A phenylalanine, the first of an adjacent pair near the C-terminus, stood out at this largely helical site on the YbaB/EbfC family nucleoid-associated protein from Actinophytocola. All structures here were computed, and every statement about binding is a prediction drawn from a modeled interface.

The target sequence was: MTTGDYTIDSAIARLDALAESVDREARALTGQLAGINQEAAQQKFTAGSPNSSVTATVTGAGKLVGITISGVDRRRPRTEQLSADLTATILAARSKASAAVGERLKKVVPGFFEN

The 94-residue minibinder began as: MNIKIKISKESKKLLKLLKKEAKDDSHNFPFKRLKLVYKVLAKKFRKKILEEGEKVIKKYPDDEESTEYIRKRAKEKFKRVARRIDEQFEKLAQ

Predicted complex (target, then binder):
């Protein structure tokens, strides 16, 4: 084997190129993920209760940004029932957001998200 | 379409619940899963550097001083890259 192909300088150059290639790949990936995070903050996801009296809107990050309670004349509404509807509706909206963001992440990092 | 909730004792309790839910960051769960993926990716990048780096070292003629110099140089470089990768992923988790 000739020493010219495997000099110290050649080995260092290959190690430097490897490190730069890995660093470049990581920077490209973090850039894509930052874009997904930024787009998620702008997205809105809305869910409604079965009777549509309650809606909840969250961002793609799951942040609650809107609540509506409709129905002009709710004769003797129960506070426990309304509270339960609100909770379930918020969770449903967050589930929609989680699913949508998860699908975006699957495309960027396949094999890391099964959902 | 939207109806304001009249303020009463019951409405004040519901409004307090809504304010608590609005401030709750625990529902940032997609980014919590992403933080775990960042740790796995960082580990995979470190493993790739070590495996490919060892292949380069094994091809070098066996000379203890030169091999040690190459290993020391590689360790310094990989440590610097790994730290930068960790910092990038930590910023994403913010």
């Amino acid at each position: 084997m000739t020493t010219g192909d495997y000099t110290i300088d050649s080995a260092i150059a290959r190690l430097d190129a490897l490190a730069e290639s890995v660093d470049r790949e990581a920077r490209a990936l973090t850039g894509q993920l930052a874009g997904i995070n930024q787009e998620a903050a702008q997205q809105k996801f809305t869910a409604g209760s079965p009777n549509s009296s309650v809606t909840a809107t969250v961002t793609g990050a799951g942040k609650l940004v809107g609540i509506t309670i409709s129905g002009v004349d709710r004769r003797r509404p129960r506070t426990e029932q309304l509270s339960a509807d609100l909770t379930a509706t918020i969770l449903a909206a967050r589930s929609k957001a989680s699913a949508a963001v998860g699908e975006r992440l699957k495309k960027v990092v396949p094999g890391f998200f099964e959902n | 379409m939207n109806i304001k909730i009249k303020i009463s004792k019951e409405s004040k309790k519901l409004l307090k619940l809504l304010k608590k839910e609005a401030k709750d960051d625990s529902h940032n769960f997609p980014f919590k899963r992403l933080k775990l993926v960042y740790k796995v990716l960082a580990k995979k990048f470190r493993k790739k550097i070590l495996e490919e780096g060892e292949k380069v070292i094994k091809k070098y003629p066996d000379d203890e001083e030169s091999t040690e110099y190459i290993r020391k140089r590689a360790k310094e470089k990989f440590k610097r890259v790994a730290r930068r990768i960790d910092e990038q992923f930590e910023k994403l988790a913010q």

Its first helix lay near the target's Leu86, while its second and third followed the long helix from Ile8 to Ala34, the second also reaching Phe112. Below, mutations are always the binder's, and three-letter names are the target's unless marked otherwise. Each design was compared with the best so far, the parent sequence.

The first design changed phenylalanine 45 to lysine, lysine 59 to asparagine and tyrosine 60 to phenylalanine. Position 45 had packed against Val22, Glu25 and Ala26; the other two lay by Tyr6. Affinity was estimated to be lower than the parent's. No reliable pose emerged, perhaps because a charge had entered a mostly nonpolar contact.

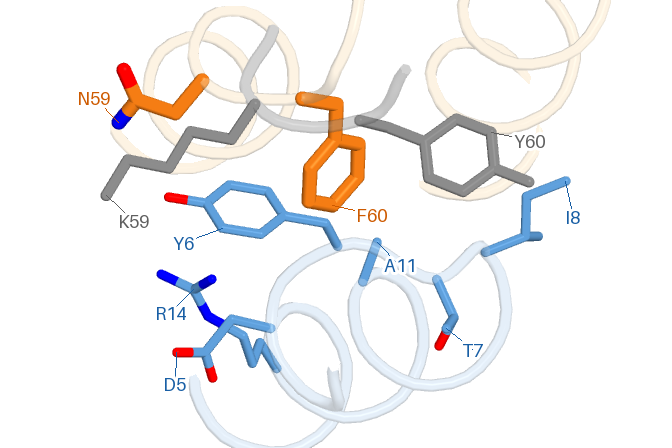
Tyrosine 60 to phenylalanine and lysine 59 to asparagine near Tyr6 and Arg14, with old side chains gray, new ones orange and target residues blue. Dashes in these pictures mark polar contacts in a single prediction; only those that persist from model to model count as bonds in the text.

Next came proline 30 to aspartate, phenylalanine 45 to leucine and phenylalanine 89 to leucine, giving up rings that lay on Val101, the Val22 patch and Thr30, respectively. Predicted binding came out much weaker. The complex could not be placed confidently; the smaller leucines may have left gaps.

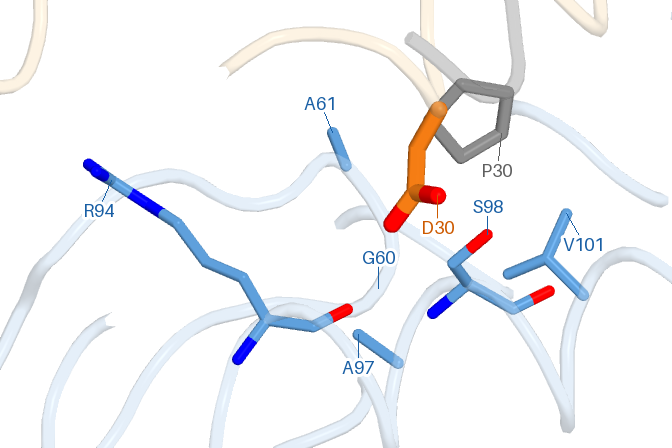
Proline 30 to aspartate near Val101, overlaid on the earlier pose.

Glycine 53 to alanine and phenylalanine 78 to tyrosine, both by Leu15 and Leu18, accompanied tyrosine 69 to aspartate, over Ile8. This sequence was predicted to bind about as tightly as the parent, which was kept. The new tyrosine made no steady contact, but the alanine packed on Leu15, possibly compensating.

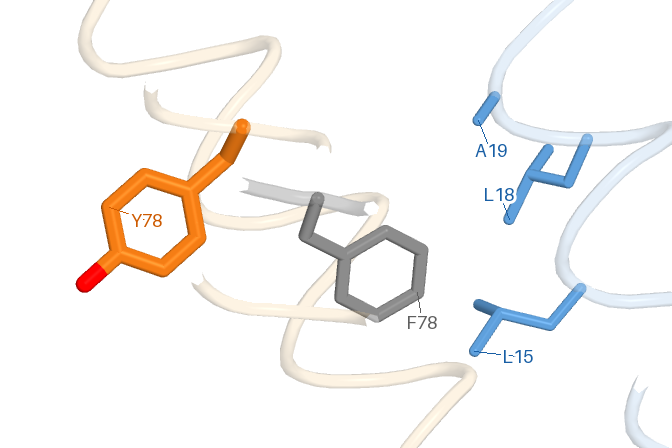
Phenylalanine 78 to tyrosine beside Leu15, Leu18 and Ala19.

Proline 30 to leucine and isoleucine 49 to phenylalanine altered contacts with Val101 and Val22, while arginine 84 to threonine removed a salt bridge to Asp23. The model left interface strength about unchanged, and the parent stayed. The leucine reached Asn37 and Ala61, and the phenylalanine Leu18 and Ala19. Losing the bridge may have been offset by relieving repulsion from Arg27.

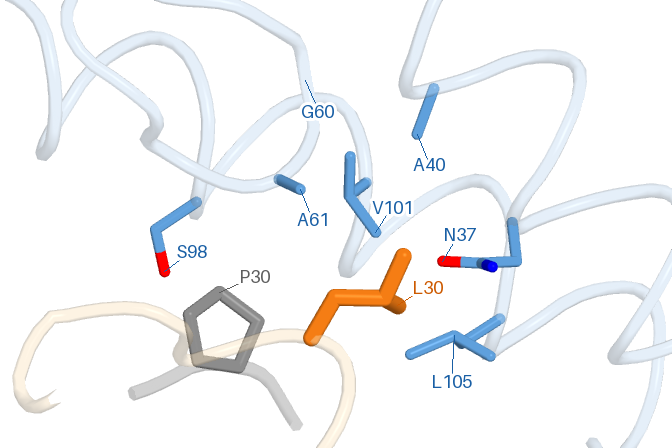
Proline 30 to leucine among Asn37, Ala61 and Val101.

Three conservative mutations followed in the second helix: arginine 33 to lysine, valine 37 to isoleucine and lysine 44 to arginine. Only the valine had held a steady contact, with Phe112. Estimated affinity was far higher, and this became the parent sequence. The isoleucine spanned Phe112 and Phe113, the arginine lay against Phe112, and the lysine grazed it. Fuller coverage of the aromatic pair probably helped, though no single mutation could be credited.

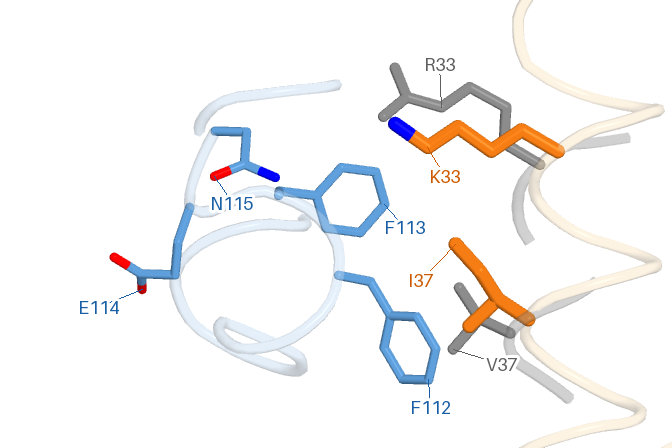
Valine 37 to isoleucine and arginine 33 to lysine by Phe112 and Phe113.

Aspartate 25 to glycine, phenylalanine 29 to isoleucine and arginine 84 to asparagine came next. The old residues had brushed Arg94, rested on Ser98, and bridged to both Glu20 and Asp23, respectively. Computed binding came out much weaker. There was no trustworthy pose; the arginine, now serving two carboxylates, may have mattered more than in the starting design.

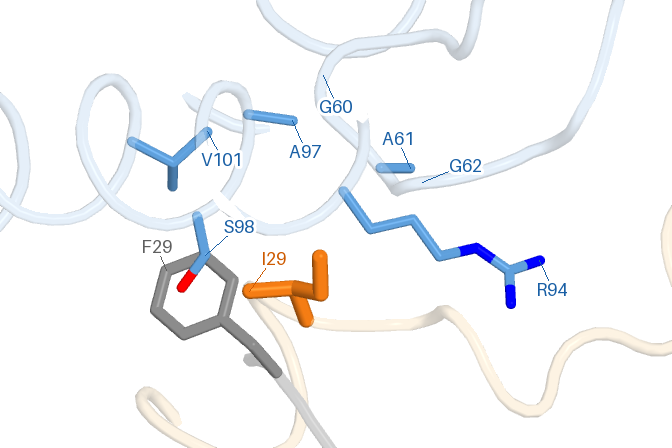
Phenylalanine 29 to isoleucine near Arg94 and Ser98.

Phenylalanine 29 to isoleucine was then paired with histidine 27 to glycine, which had lain on Arg94, and alanine 82 to phenylalanine, which had no steady partner. The sequence was expected to bind with unchanged tightness and was not adopted. Only the isoleucine touched the target, skimming Ser98, so the old rings at 27 and 29 seemed dispensable.

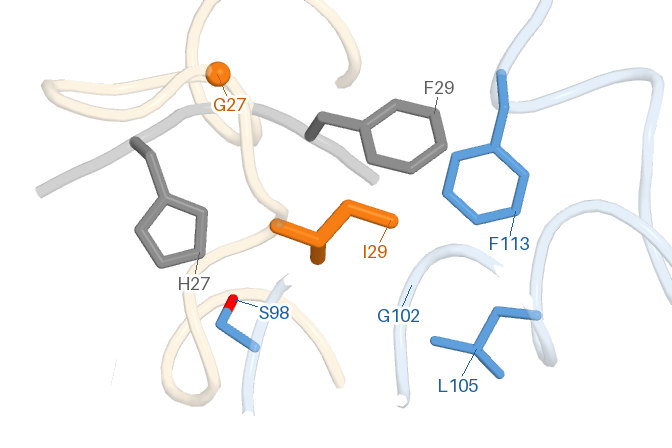
Phenylalanine 29 to isoleucine and histidine 27 to glycine, with Ser98 and Leu105, the old binder overlaid on the new pose.

Isoleucine 5 to leucine, at the edge of Ile69, and isoleucine 57 to valine, on Leu15, joined arginine 84 to methionine, at the two salt bridges. The model said these greatly weakened the interface. No dependable pose formed. Methionine cannot pair with carboxylates, again casting suspicion on position 84.

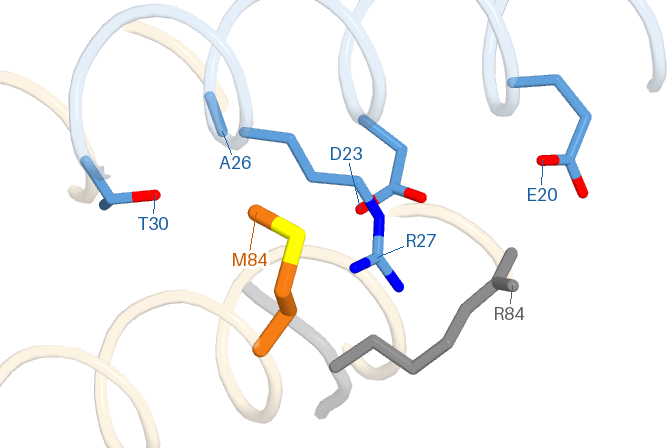
Arginine 84 to methionine near Glu20 and Asp23, overlaid on the earlier pose.

Another design took lysine 48 to leucine, isoleucine 49 to methionine and leucine 92 to tyrosine. The first two had packed on Val22, the lysine also pairing with Glu25, and the leucine had covered Thr30, Leu33 and Ala34. Estimated affinity was far lower. The methionine added Ala19, but the salt bridge vanished and the tyrosine kept only Ala34, both plausible costs.

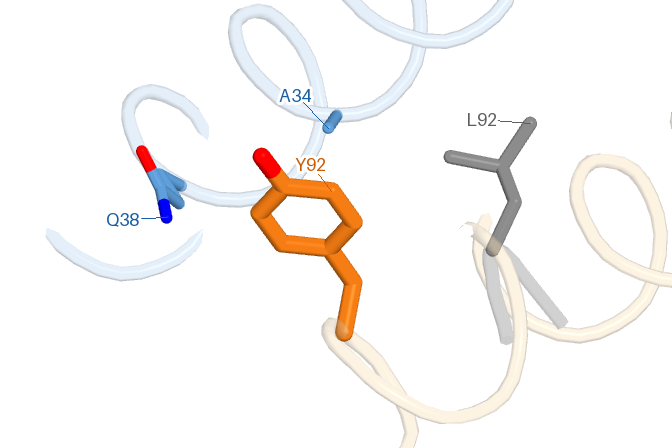
Leucine 92 to tyrosine by Ala34 and Gln38, the old binder overlaid on the new pose.

Serine 8 to isoleucine, phenylalanine 31 to methionine and phenylalanine 45 to aspartate replaced a glancing contact with Arg74, packing on Ala61, and a broad contact from Val22 to Leu29. Predicted binding came out much weaker. The pose was unresolved, but a carboxylate beside Glu25 and nonpolar side chains would likely be unwelcome.

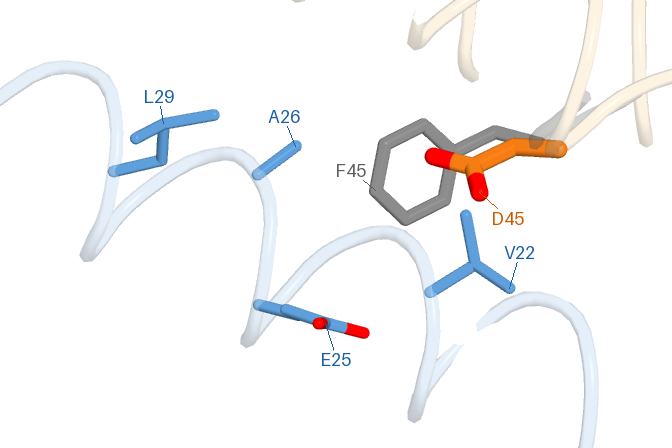
Phenylalanine 45 to aspartate against Val22, Glu25, Ala26 and Leu29.

Lysine 6 to arginine, whose backbone had hydrogen-bonded to Ile69, came with alanine 74 to leucine, on Leu15, and isoleucine 85 to serine, on Asp23 and Ala26. This sequence was predicted to bind far more loosely. Without a credible pose, crowding at 74 and lost packing at 85 remained guesses.

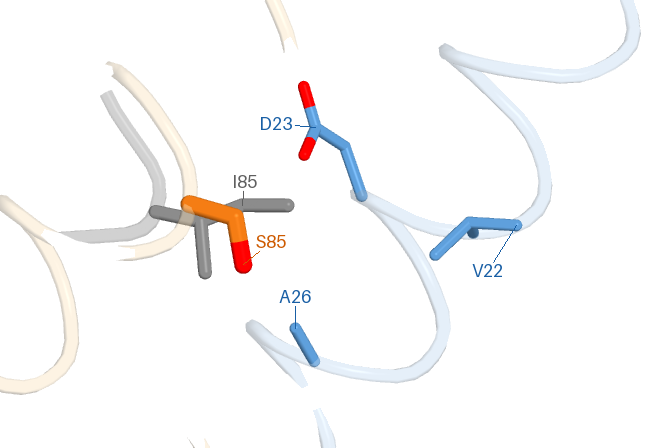
Isoleucine 85 to serine near Asp23 and Ala26.

Alanine 22 to isoleucine and glutamine 88 to leucine enlarged the nonpolar surface at faint contacts, with Leu64 and with Arg27 and Thr30, while tyrosine 60 to lysine removed a ring from Tyr6 and Ala11. The modeled interface was greatly weakened. The isoleucine found Ile90, the leucine Ala26, Arg27 and Thr30, and the lysine Ile8. However, packing on Ala11 and Leu15 diminished, and the binder's Lys59 approached Arg14, suggesting that this end disliked extra positive charge.

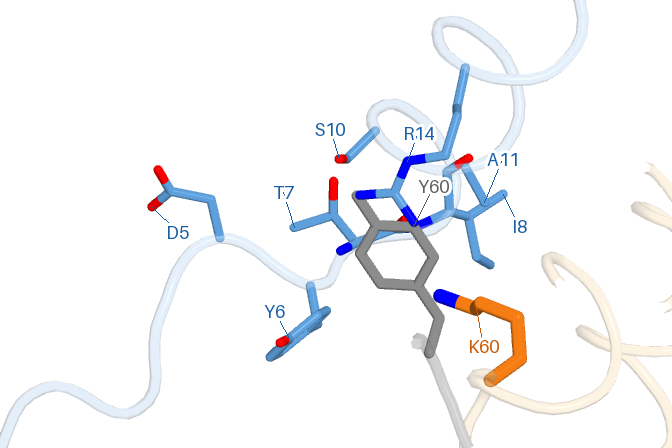
Tyrosine 60 to lysine among Tyr6, Ile8, Ala11 and Arg14.

Leucine 17 to methionine, barely reaching Ser83, and serine 66 to tyrosine, on Ile8, were combined with leucine 92 to glutamine, in the Leu33 patch. Affinity was estimated to be lower. The first two kept their partners. The glutamine hydrogen-bonded to Asn37 but left Thr30 and Leu33, and the binder shifted, losing some hold on Phe112. The polar bond apparently did not repay the packing.

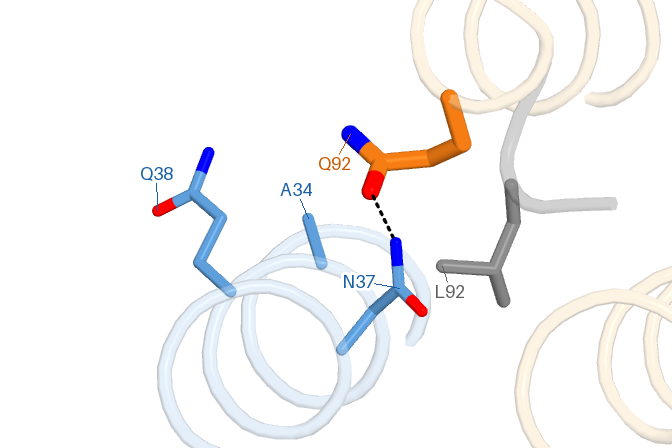
Leucine 92 to glutamine by Ala34 and Asn37, the old binder overlaid on the new pose.

Asparagine 2 to histidine and lysine 4 to arginine changed residues whose backbones paired with the target's strand around Ile67, and leucine 18 to glutamate changed one on Leu86. Computed binding came out much weaker. All three lost steady contact as the pose moved. A charge facing Leu86 seemed the likeliest cause, since backbone pairing depends less on side chains.

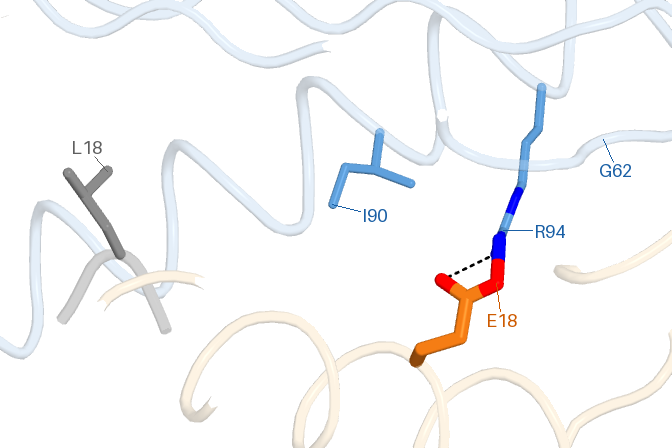
Leucine 18 to glutamate, with Ile90 and Arg94, the old binder overlaid on the new pose.

Serine 8 to glycine, phenylalanine 29 to isoleucine and isoleucine 85 to leucine altered the contacts with Arg74, with Ser98, and with Asp23 and Ala26. The sequence was predicted to bind far more loosely. The glycine touched nothing and the isoleucine gained Ala61, while the leucine kept only Ala26. The binder's Phe45 also left Leu29, hinting at disturbed packing along the long helix.

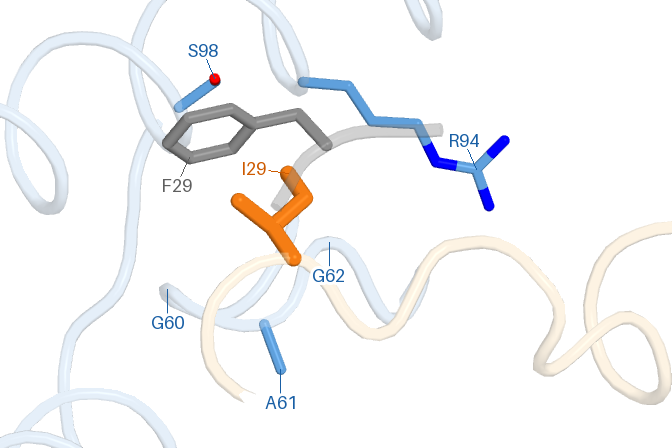
Phenylalanine 29 to isoleucine near Ala61 and Ser98, the old binder overlaid on the new pose.

Aspartate 25 to glutamate and lysine 33 to tyrosine, at slight contacts with Arg94 and Phe112, accompanied tyrosine 69 to valine, on Ile8. The model said the interface was much weakened. Only the new tyrosine still grazed the target, at Ser98, and the binder's Leu41 and Arg44 left Phe112. That loss may have mattered most, since aspartate had earlier been tolerated at 69.

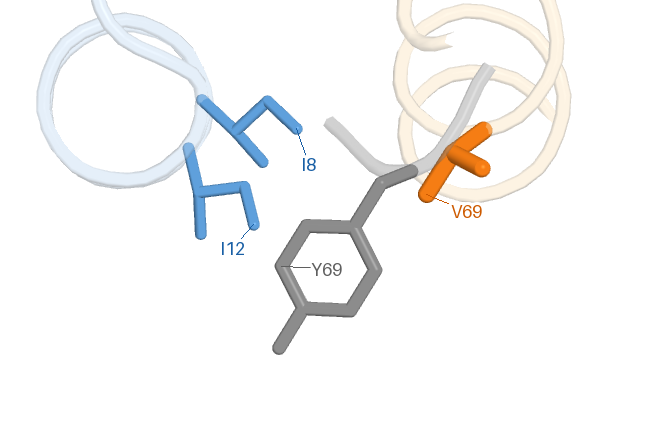
Tyrosine 69 to valine near Ile8 and Ile12.

Lysine 48 to isoleucine and isoleucine 49 to methionine revisited Val22 and the Glu25 salt bridge, alongside isoleucine 70 to threonine, on Ile8 and Ala11. Estimated affinity was far lower. No convincing pose was found. Losing the bridge again coincided with methionine at 49, so their effects could not be separated.

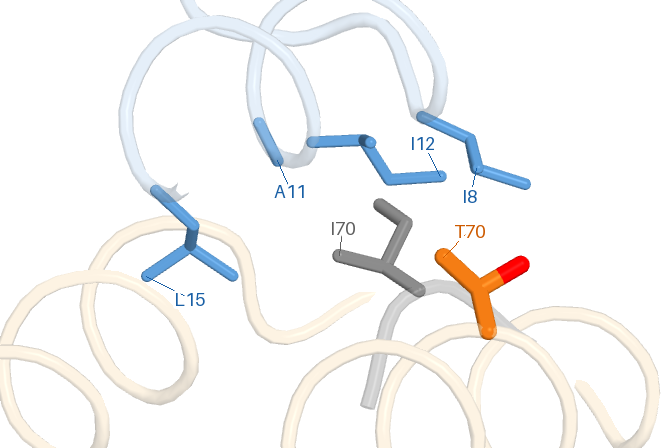
Isoleucine 70 to threonine among Ile8, Ala11 and Leu15.

Isoleucine 3 to valine, phenylalanine 29 to tyrosine and arginine 73 to tyrosine changed residues by Ile67, Ser98 and Ile12, respectively. Predicted binding came out about equal, and the parent was retained. The first two made only light contact. The tyrosine at 73 covered Ile12, Leu15 and Asp16, hydrogen-bonding to the aspartate, though losses elsewhere may have canceled the gain.

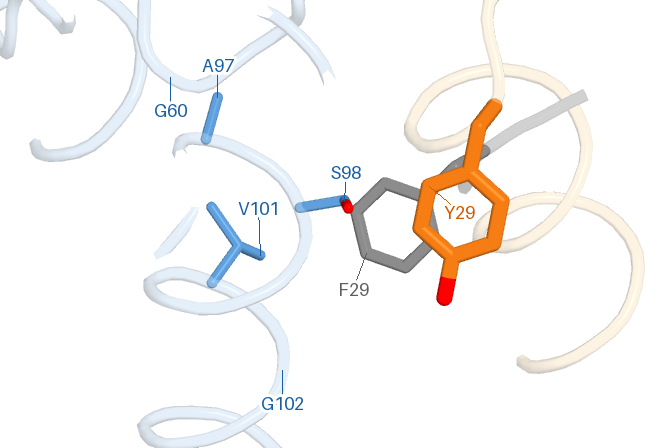
Phenylalanine 29 to tyrosine near Ser98 and Val101.

Serine 8 to glycine and phenylalanine 29 to isoleucine, by Arg74 and Ser98, returned with isoleucine 49 to leucine, on Val22. This sequence was predicted to bind more tightly and became the parent. Neither returning residue made steady contact, but the leucine spanned Ala19 and Val22, and the binder's Asn28, Pro30 and Phe31 gained Arg94, Leu91 and Gly62, respectively. The same pair had fared far worse with leucine at 85, suggesting that leucine suited 49, that isoleucine mattered at 85, or both.

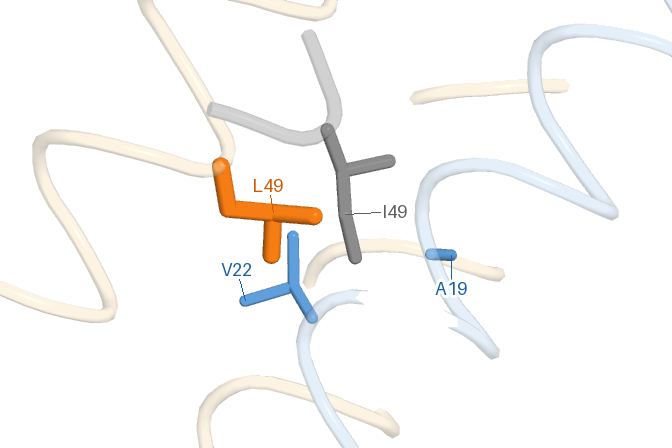
Isoleucine 49 to leucine against Ala19 and Val22.

That design was the best overall, with a confidently modeled interface and predicted binding far stronger than at the start. It carried glycine 8, isoleucine 29, lysine 33, isoleucine 37, arginine 44 and leucine 49.

Its sequence was: MNIKIKIGKESKKLLKLLKKEAKDDSHNIPFKKLKLIYKVLAKRFRKKLLEEGEKVIKKYPDDEESTEYIRKRAKEKFKRVARRIDEQFEKLAQ

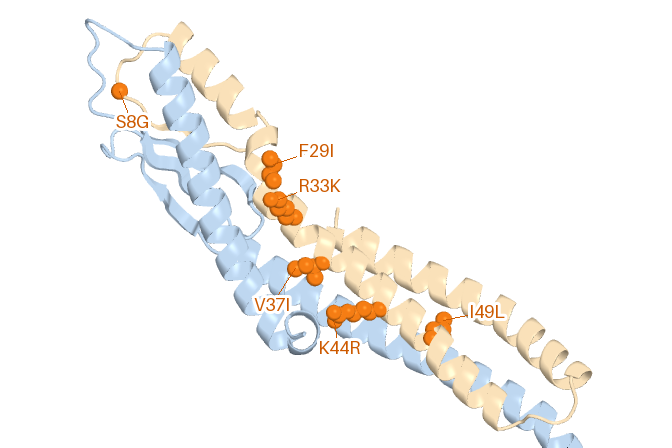
The final complex, target pale blue and binder pale orange, with side chains that differ from the start as orange spheres.

Although mutations always came in threes, the predictions favored covering Phe112 and Phe113, with isoleucine at binder position 37 and arginine at 44. Along the long helix they favored phenylalanine at 45, leucine at 49 and 92, isoleucine at 85 and tyrosine at 60, with lysine 48 facing Glu25 and arginine 84 facing Glu20 and Asp23. Elsewhere, the favored design kept leucine 18 on Leu86, phenylalanine 31 between Ala61 and Ser98, and backbone pairing with Ile67 and Ile69, while position 29 needed no ring. The predictions argued against charges at 18, 45 or 60, polar residues at 85 or 92, and changes that loosened the hold on Phe112.